# Tuning a nanobody against a DUF4129 domain

The nanobody covered a largely helical surface of a DUF4129 domain-containing protein from a Chloroflexota bacterium. Exposed tryptophans lay among acidic side chains there, with arginines and tyrosine-bearing loops nearby.

Target sequence: MAASPIGSFPSQVGAAQLVWLIRAAAEGEISPQDFVKSFRDVHEVNEAAGRIRYDSREQARLVWDVLWELEYYSPDPSKEENPEDWNSLETVMKTVKRSAAKLAELQK

Starting nanobody: QVQLVESGGGLVQAGGSLRLSCAASGSISGIHRLGWYRQAPGKQRELVAAIRSDGAIRYADSVKGRFTLSRDNAKNTVYLQMNSLKPEDTAVYYCNVDDLESYWGQGTQVTVSS

Computed backbone of the complex, before any changes:
């Protein structure tokens, strides 16, 4: 089986898995819907367990940019009380792609 | 390694105000994201308000216009001014700081009686 350009899902829990999910979604290896579910699940479980530690403040910021968009993500912003305050999936994925590109540069 | 100490919670009548404070054990000026979450009995923890290092602030829809988040970097303190309180604001309020790790306070109870 050919290796993914970004490698396999890391066994090291926490930040490594969050970074992998951002990059996998940006490369199209997982769907945007699967990304939102998996990323939220991984973040919630490992944050609750105190297992998330980033390698640098820059890495932390790039992951948190995605989390920031997800805090106000709605599958249908038009149904929210203040639709303009909510992010669509398209908006979330634009941030995912931007963070992924910068995360890849950090690993060089 | 960052310790967070919340204060300012309590019992208040509907329509009243409270000011929550969160004192950090170290400098908050370089912290990427900080804010407040709350959790009511039987409900999931939810964002109340958060501020990023670039100055962006977000509020939950349910508190927008009534709550104001601020920080005082000189005092390493984050504040949540809560006005026009409603019974549905009743919850434990948690201060949160996100740096290389996520840090949480112990929580402070806010109870709004009708």
């Amino acid at each position: 089986m050919a290796a993914s350009p970004i490698g396999s899902f890391p066994s090291q829990v926490g930040a490594a898995q969050l970074v992998w999910l951002i990059r996998a979604a940006a490369e199209g290896e997982i769907s945007p819907q699967d990304f939102v579910k998996s990323f939220r699940d991984v973040h919630e479980v490992n944050e609750a367990a105190g297992r998330i530690r980033y390698d640098s403040r820059e890495q932390a910021r790039l992951v948190w940019d995605v989390l920031w968009e997800l805090e106000y993500y709605s599958p249908d912003p038009s149904k929210e009380e203040n639709p303009e305050d909510w992010n669509s999936l398209e908006t979330v994925m634009k941030t995912v792609k931007r963070s992924a590109a910068k995360l890849a540069e950090l690993q060089k | 390694q960052v310790q967070l100490v919340e204060s300012g919670g309590g019992l208040v009548q509907a329509g009243g105000s409270l000011r929550l404070s969160c004192a950090a054990s170290g400098s908050i000026s370089g912290i990427h994201r900080l804010g407040w979450y709350r959790q009511a009995p039987g409900k999931q923890r939810e964002l109340v308000a958060a501020i990023r290092s670039d100055g962006a602030i977000r509020y939950a829809d349910s508190v927008k216009g009534r709550f104001t988040l601020s920080r005082d970097n000189a005092k390493n303190t984050v504040y949540l001014q809560m006005n026009s309180l409603k019974p549905e604001d009743t919850a434990v309020y948690y201060c949160n700081v996100d740096d290389l790790e996520s840090y949480w306070g112990q929580g402070t109870q806010v109870t709004v009686s009708s």

Every structure and outcome described here was computed from models of the interface, and none was measured. Residues are numbered sequentially along each chain, without an antibody numbering scheme. Each variant was compared with the baseline, the best design up to that point.

## 1. R52G

With R52G in CDR2, the nanobody was predicted to bind far more weakly. The arginine had formed a salt bridge with target D65 and rested against target W68. Glycine has no side chain for either job, and the variant could not be placed reliably on the target.

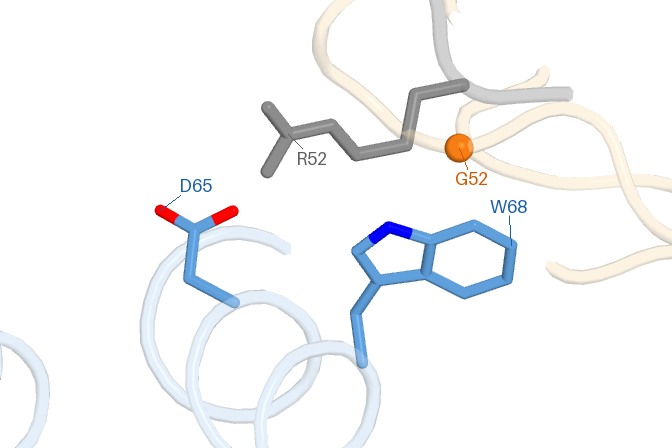
R52G, with the old side chain in gray, the new residue in orange, and target D65 and W68 in blue. Here and below, any dashes link polar atoms that lie close in one sampled model; the text follows the consensus of the predictions, so the two can differ.

## 2. R33Y

R33Y in CDR1 lowered predicted affinity. The arginine had lain against target W64 and W68 while pairing with target E71. Tyrosine cannot supply that positive charge, a plausible cause, although the modelled complex was too uncertain to show its contacts.

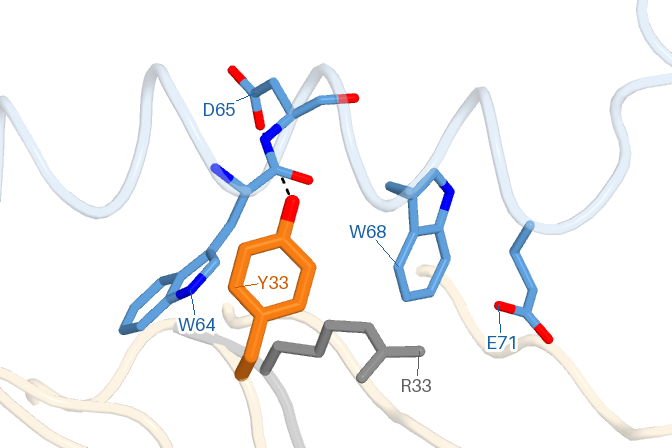
R33Y beside target W64, D65, W68 and E71.

## 3. E101Y

E101Y in CDR3 left predicted affinity about the same. Packing and a salt bridge with target R53 gave way to packing against target G50 and a hydrogen bond to its backbone. The trade appeared even, and the baseline kept glutamate.

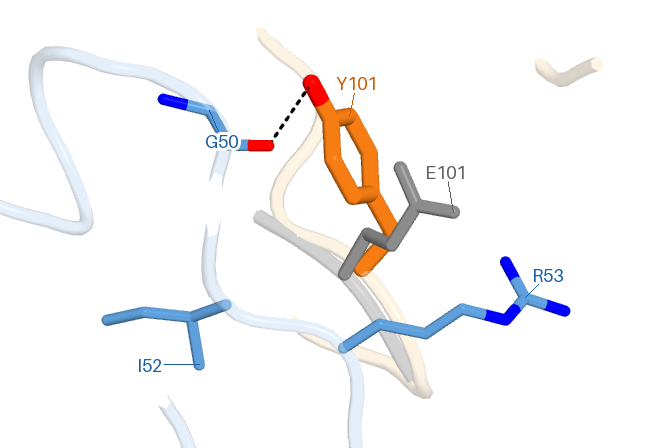
E101Y with target G50, I52 and R53.

## 4. R52L

Predicted affinity fell sharply with R52L. Leucine could in principle cover target W68, but it cannot pair with target D65 as arginine had. No trustworthy binding arrangement emerged, suggesting that a greasy side chain was not enough.

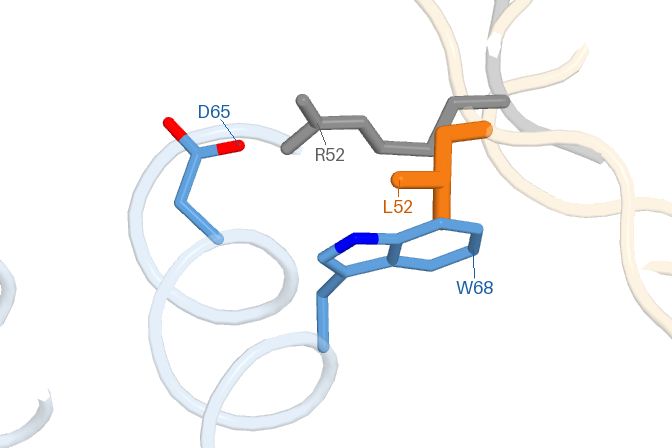
R52L laid onto the baseline pose, near target D65 and W68.

## 5. A56K

The CDR2 variant A56K was predicted to bind more weakly. Alanine had sat against target W68, whereas lysine only grazed target E84 and N87 in a differently positioned complex. The long, charged side chain may have fitted poorly beside the tryptophan.

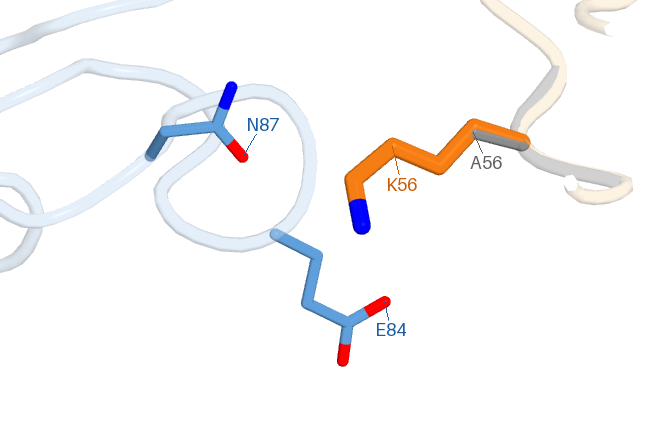
A56K near target E84 and N87, with the old binder laid onto the new pose.

## 6. R52Y

R52Y made predicted affinity much lower. An aromatic ring might stack on target W68, but it leaves the charge of target D65 unanswered. The model found no dependable placement, so any new contacts remained unknown.

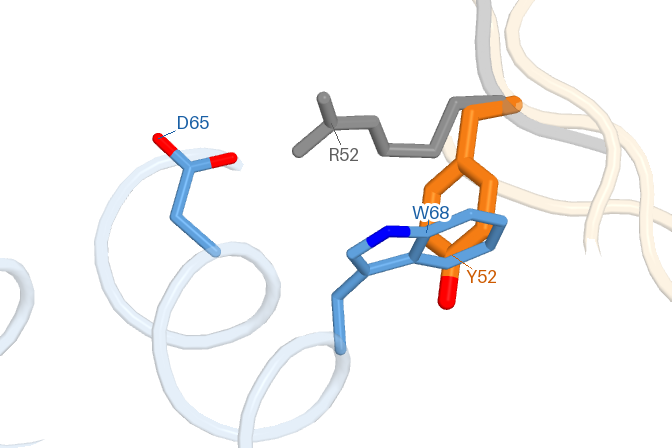
R52Y superimposed on the baseline pose, with target D65 and W68.

## 7. R58V

The nanobody carrying R58V in CDR2 was predicted to bind much more weakly. Arginine had packed against target W68 and Y72, hydrogen-bonded to the W68 backbone and formed a salt bridge with target E69. Short, nonpolar valine probably could not span that site, and the variant's position was uncertain.

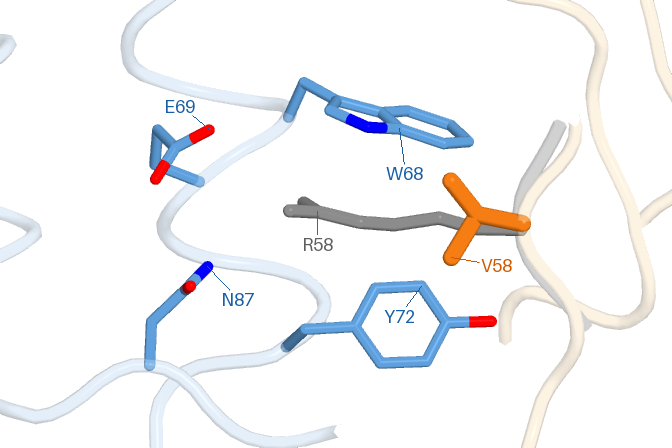
R58V among target W68, E69, Y72 and N87.

## 8. R52W

R52W brought a large drop in predicted affinity and gave no reliable complex. Glycine, leucine, tyrosine and tryptophan differ widely in size, yet fared alike. This suggested that the site beside target D65 and W68 favored arginine's combination of charge and flexible reach.

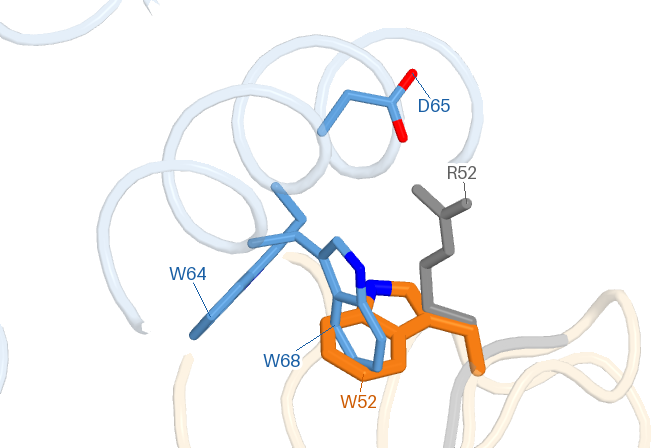
R52W laid onto the baseline pose, beside target W64, D65 and W68.

## 9. H32Y

With H32Y in CDR1, the nanobody was predicted to bind more tightly. Histidine had packed against target R61. Tyrosine kept that contact, reached target W64, and hydrogen-bonded to target D65 and to the backbone of W64 and D65. Its longer, hydroxyl-tipped side chain seemed well suited to this partly aromatic, partly polar patch.

Elsewhere, the backbone of binder D99 gained a hydrogen bond to target W64, while binder R33 lost its packing there. H32Y entered the baseline.

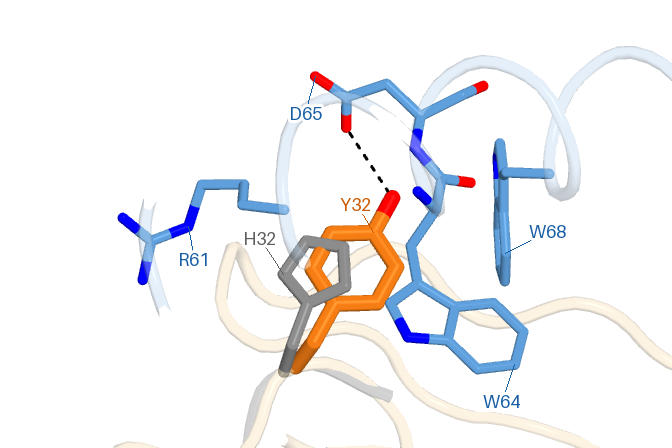
H32Y with target R61, W64, D65 and W68.

## 10. S102D

Predicted affinity was far lower with S102D in CDR3. Serine had hydrogen-bonded to target E47, and aspartate put a negative charge beside that acid. Repulsion may have unsettled the wider interface, since binder Y32 and D99 lost hydrogen bonds to target W64, as did binder Y37 to target E71.

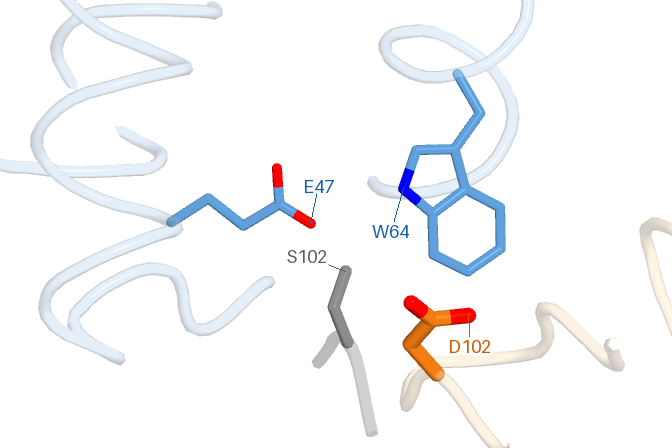
S102D near target E47 and W64.

## 11. Y103I

Y103I in CDR3 made no appreciable difference to predicted affinity. Tyrosine had only brushed target R53, and isoleucine made no consistent contact, so little seemed to be at stake. The change was not kept.

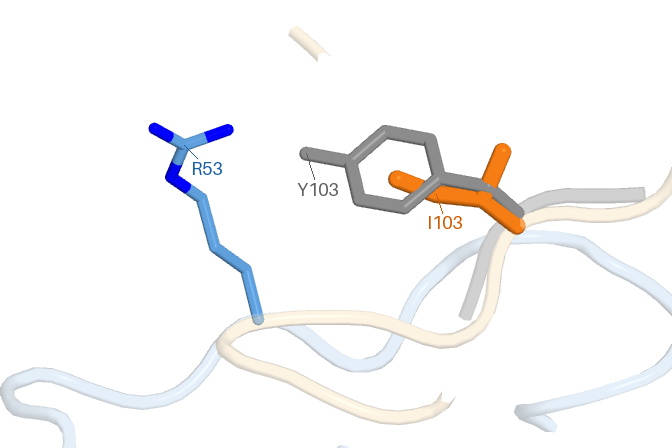
Y103I and target R53.

## 12. Y103F

The Y103F variant was predicted to bind about as tightly as the baseline. Phenylalanine did not maintain the glancing contact with target R53. Binder S102 traded its hydrogen bond to target E47 for packing, and binder Y32 lost its bond to the target W64 backbone, without evident cost. Tyrosine stayed.

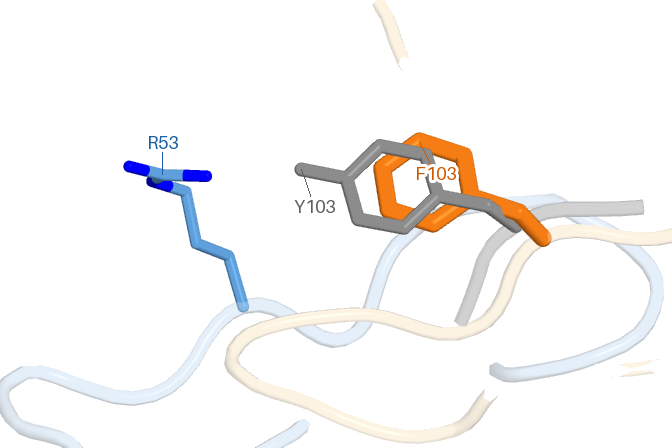
Y103F and target R53.

## 13. L100W

L100W in CDR3 reduced predicted affinity. Leucine had nestled against target R53, Y54, S56 and R57, with a main-chain hydrogen bond to Y54. Tryptophan retained only the packing on S56 and R57, perhaps being too bulky for this loop.

Binder Y32 and D99 also lost hydrogen bonds to target W64. New contacts from binder A56, R58 and D61 apparently did not compensate.

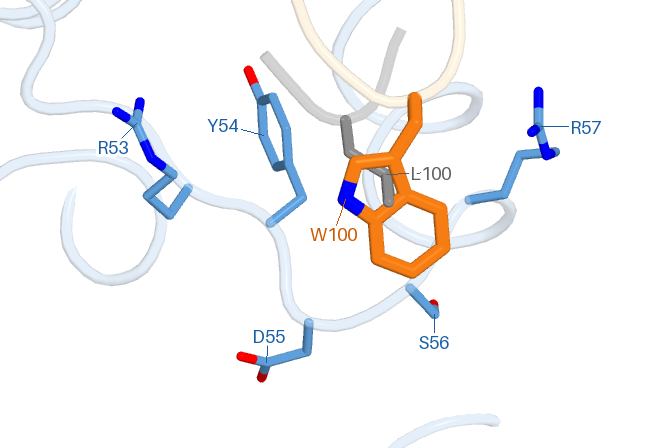
L100W along target R53, Y54, D55, S56 and R57.

## 14. R58V

R58V, now made alongside Y32, was predicted to bind far more weakly, again without a credible placement. In this baseline, arginine lacked the salt bridge to target E69 but still packed against target W68 and Y72 and bonded to the W68 backbone. Its value therefore probably went beyond charge pairing.

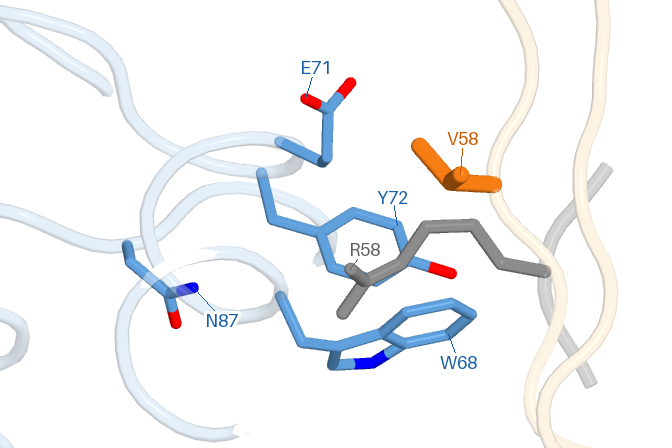
R58V with target W68, E71, Y72 and N87.

## 15. L100Q

L100Q raised predicted affinity. Glutamine kept the packing on target S56 and R57, gave up that on R53 and Y54, and bonded to the Y54 backbone through its side chain instead of its main chain. A slim, polar residue may suit the exposed backbone of this loop.

Salt bridges also appeared from binder R58 to target E69 and from binder D99 to target R61. Hydrogen bonds were lost from binder Y32 to the target W64 backbone and from binder S102 to target E47. L100Q joined H32Y in the baseline.

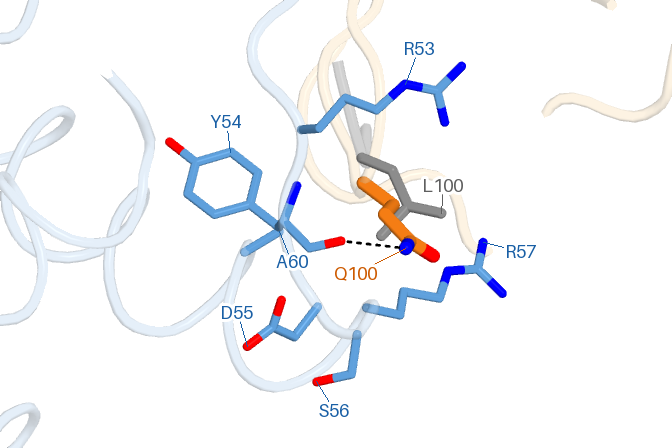
L100Q beside target R53, Y54, D55, S56, R57 and A60.

## 16. D98N

The CDR3 variant D98N was predicted to bind more tightly. Both side chains packed against target W64, so the local contacts did not explain the gain, although the backbone of binder D61 acquired a hydrogen bond to target Y72. Removing a negative charge near an acidic surface may have helped. D98N was carried forward.

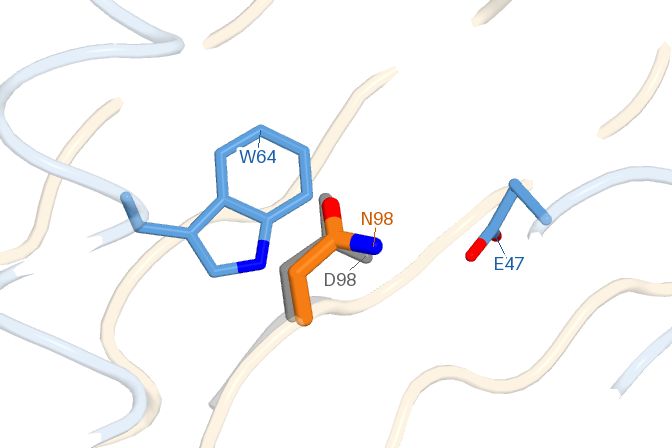
D98N with target E47 and W64.

## 17. G30S

Predicted affinity held steady with G30S in CDR1. The glycine backbone had hydrogen-bonded to target R57 and R61, and serine retained the bond to R61. Contact through the main chain may explain the tolerance. The baseline kept glycine.

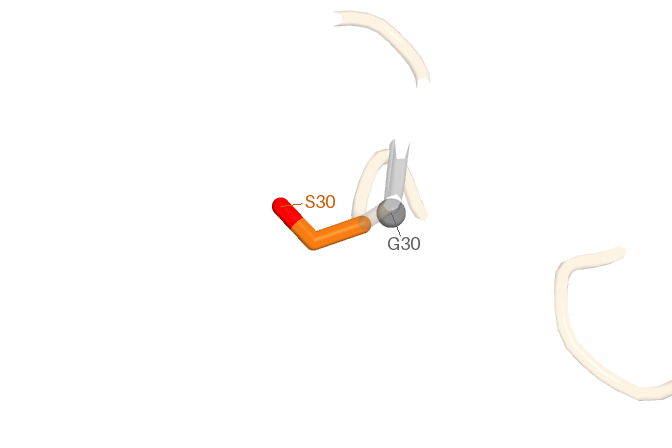
G30S, with no target residue close enough to be drawn.

## 18. R33Y

On the updated baseline, R33Y made predicted affinity far lower. Tyrosine still packed against target W64 and W68, but the salt bridge to target E71 was gone, pointing to the importance of charge.

Hydrogen bonds also disappeared from binder Y32, Y37 and D61 to target D65, E71 and Y72, respectively. Added contacts between binder Q100 and target Y54 and D55 did not offset the losses.

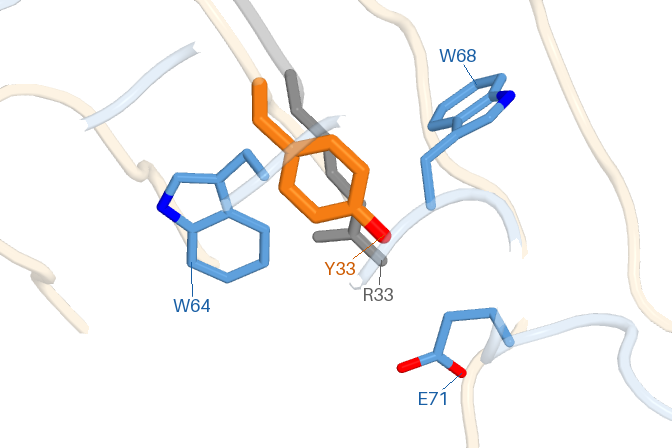
R33Y beside target W64, W68 and E71.

## 19. R33H

The R33H variant was predicted to bind more weakly. Histidine, shorter than arginine and mostly neutral, likewise preserved packing on target W64 and W68 without pairing with target E71. Binder Y32 and Q100 lost bonds to the backbone of target D65 and R57, respectively, although Q100 gained a main-chain bond to target Y54 and binder E101 paired with target R53. Arginine stayed.

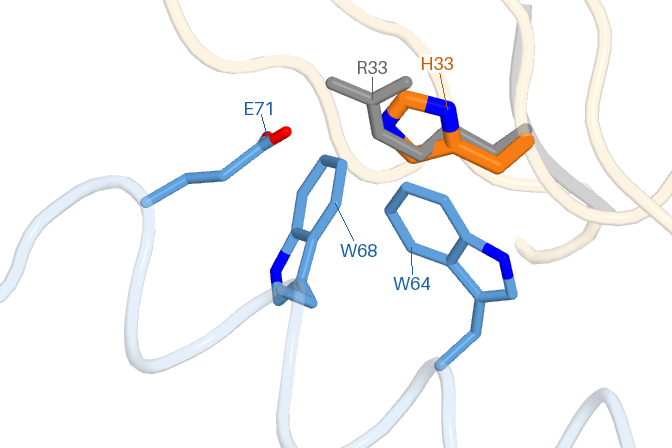
R33H beside target W64, W68 and E71.

## The resulting design

The best design combined H32Y/D98N/L100Q. It was predicted to bind far more tightly than the starting nanobody, with moderate confidence in the modelled interface.

Final nanobody: QVQLVESGGGLVQAGGSLRLSCAASGSISGIYRLGWYRQAPGKQRELVAAIRSDGAIRYADSVKGRFTLSRDNAKNTVYLQMNSLKPEDTAVYYCNVNDQESYWGQGTQVTVSS

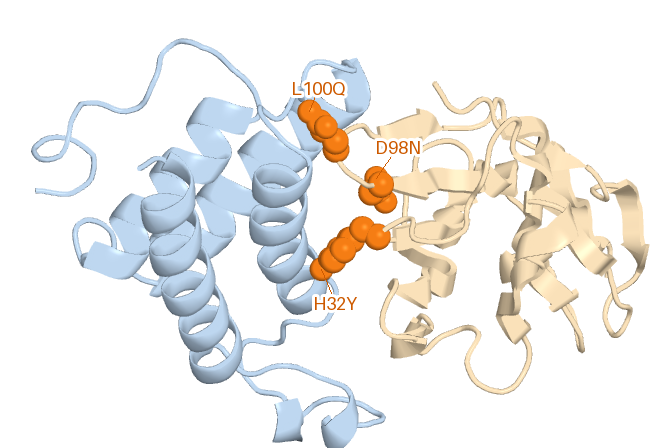
The final complex, with the target in pale blue, the binder in pale orange and the H32Y/D98N/L100Q side chains as orange spheres.

## What this target wants from a binder

The predictions favored covering target W64 and W68 with side chains that could also engage nearby polar groups. Arginines at binder positions 33, 52 and 58 outperformed every replacement tried. In the final model, R33 and R58 paired with target E71 and E69, while R52 retained only its packing on target W68.

Around that core, the models preferred tyrosine at binder position 32 to reach target W64 and D65, neutral asparagine at 98 against W64, and glutamine at 100 to bond with the target backbone. Binder positions 30, 101 and 103 tolerated the changes tried.

The predictions argued against removing those arginines, placing lysine at binder position 56 or bulky tryptophan at 100, and setting an acid at 102 beside target E47.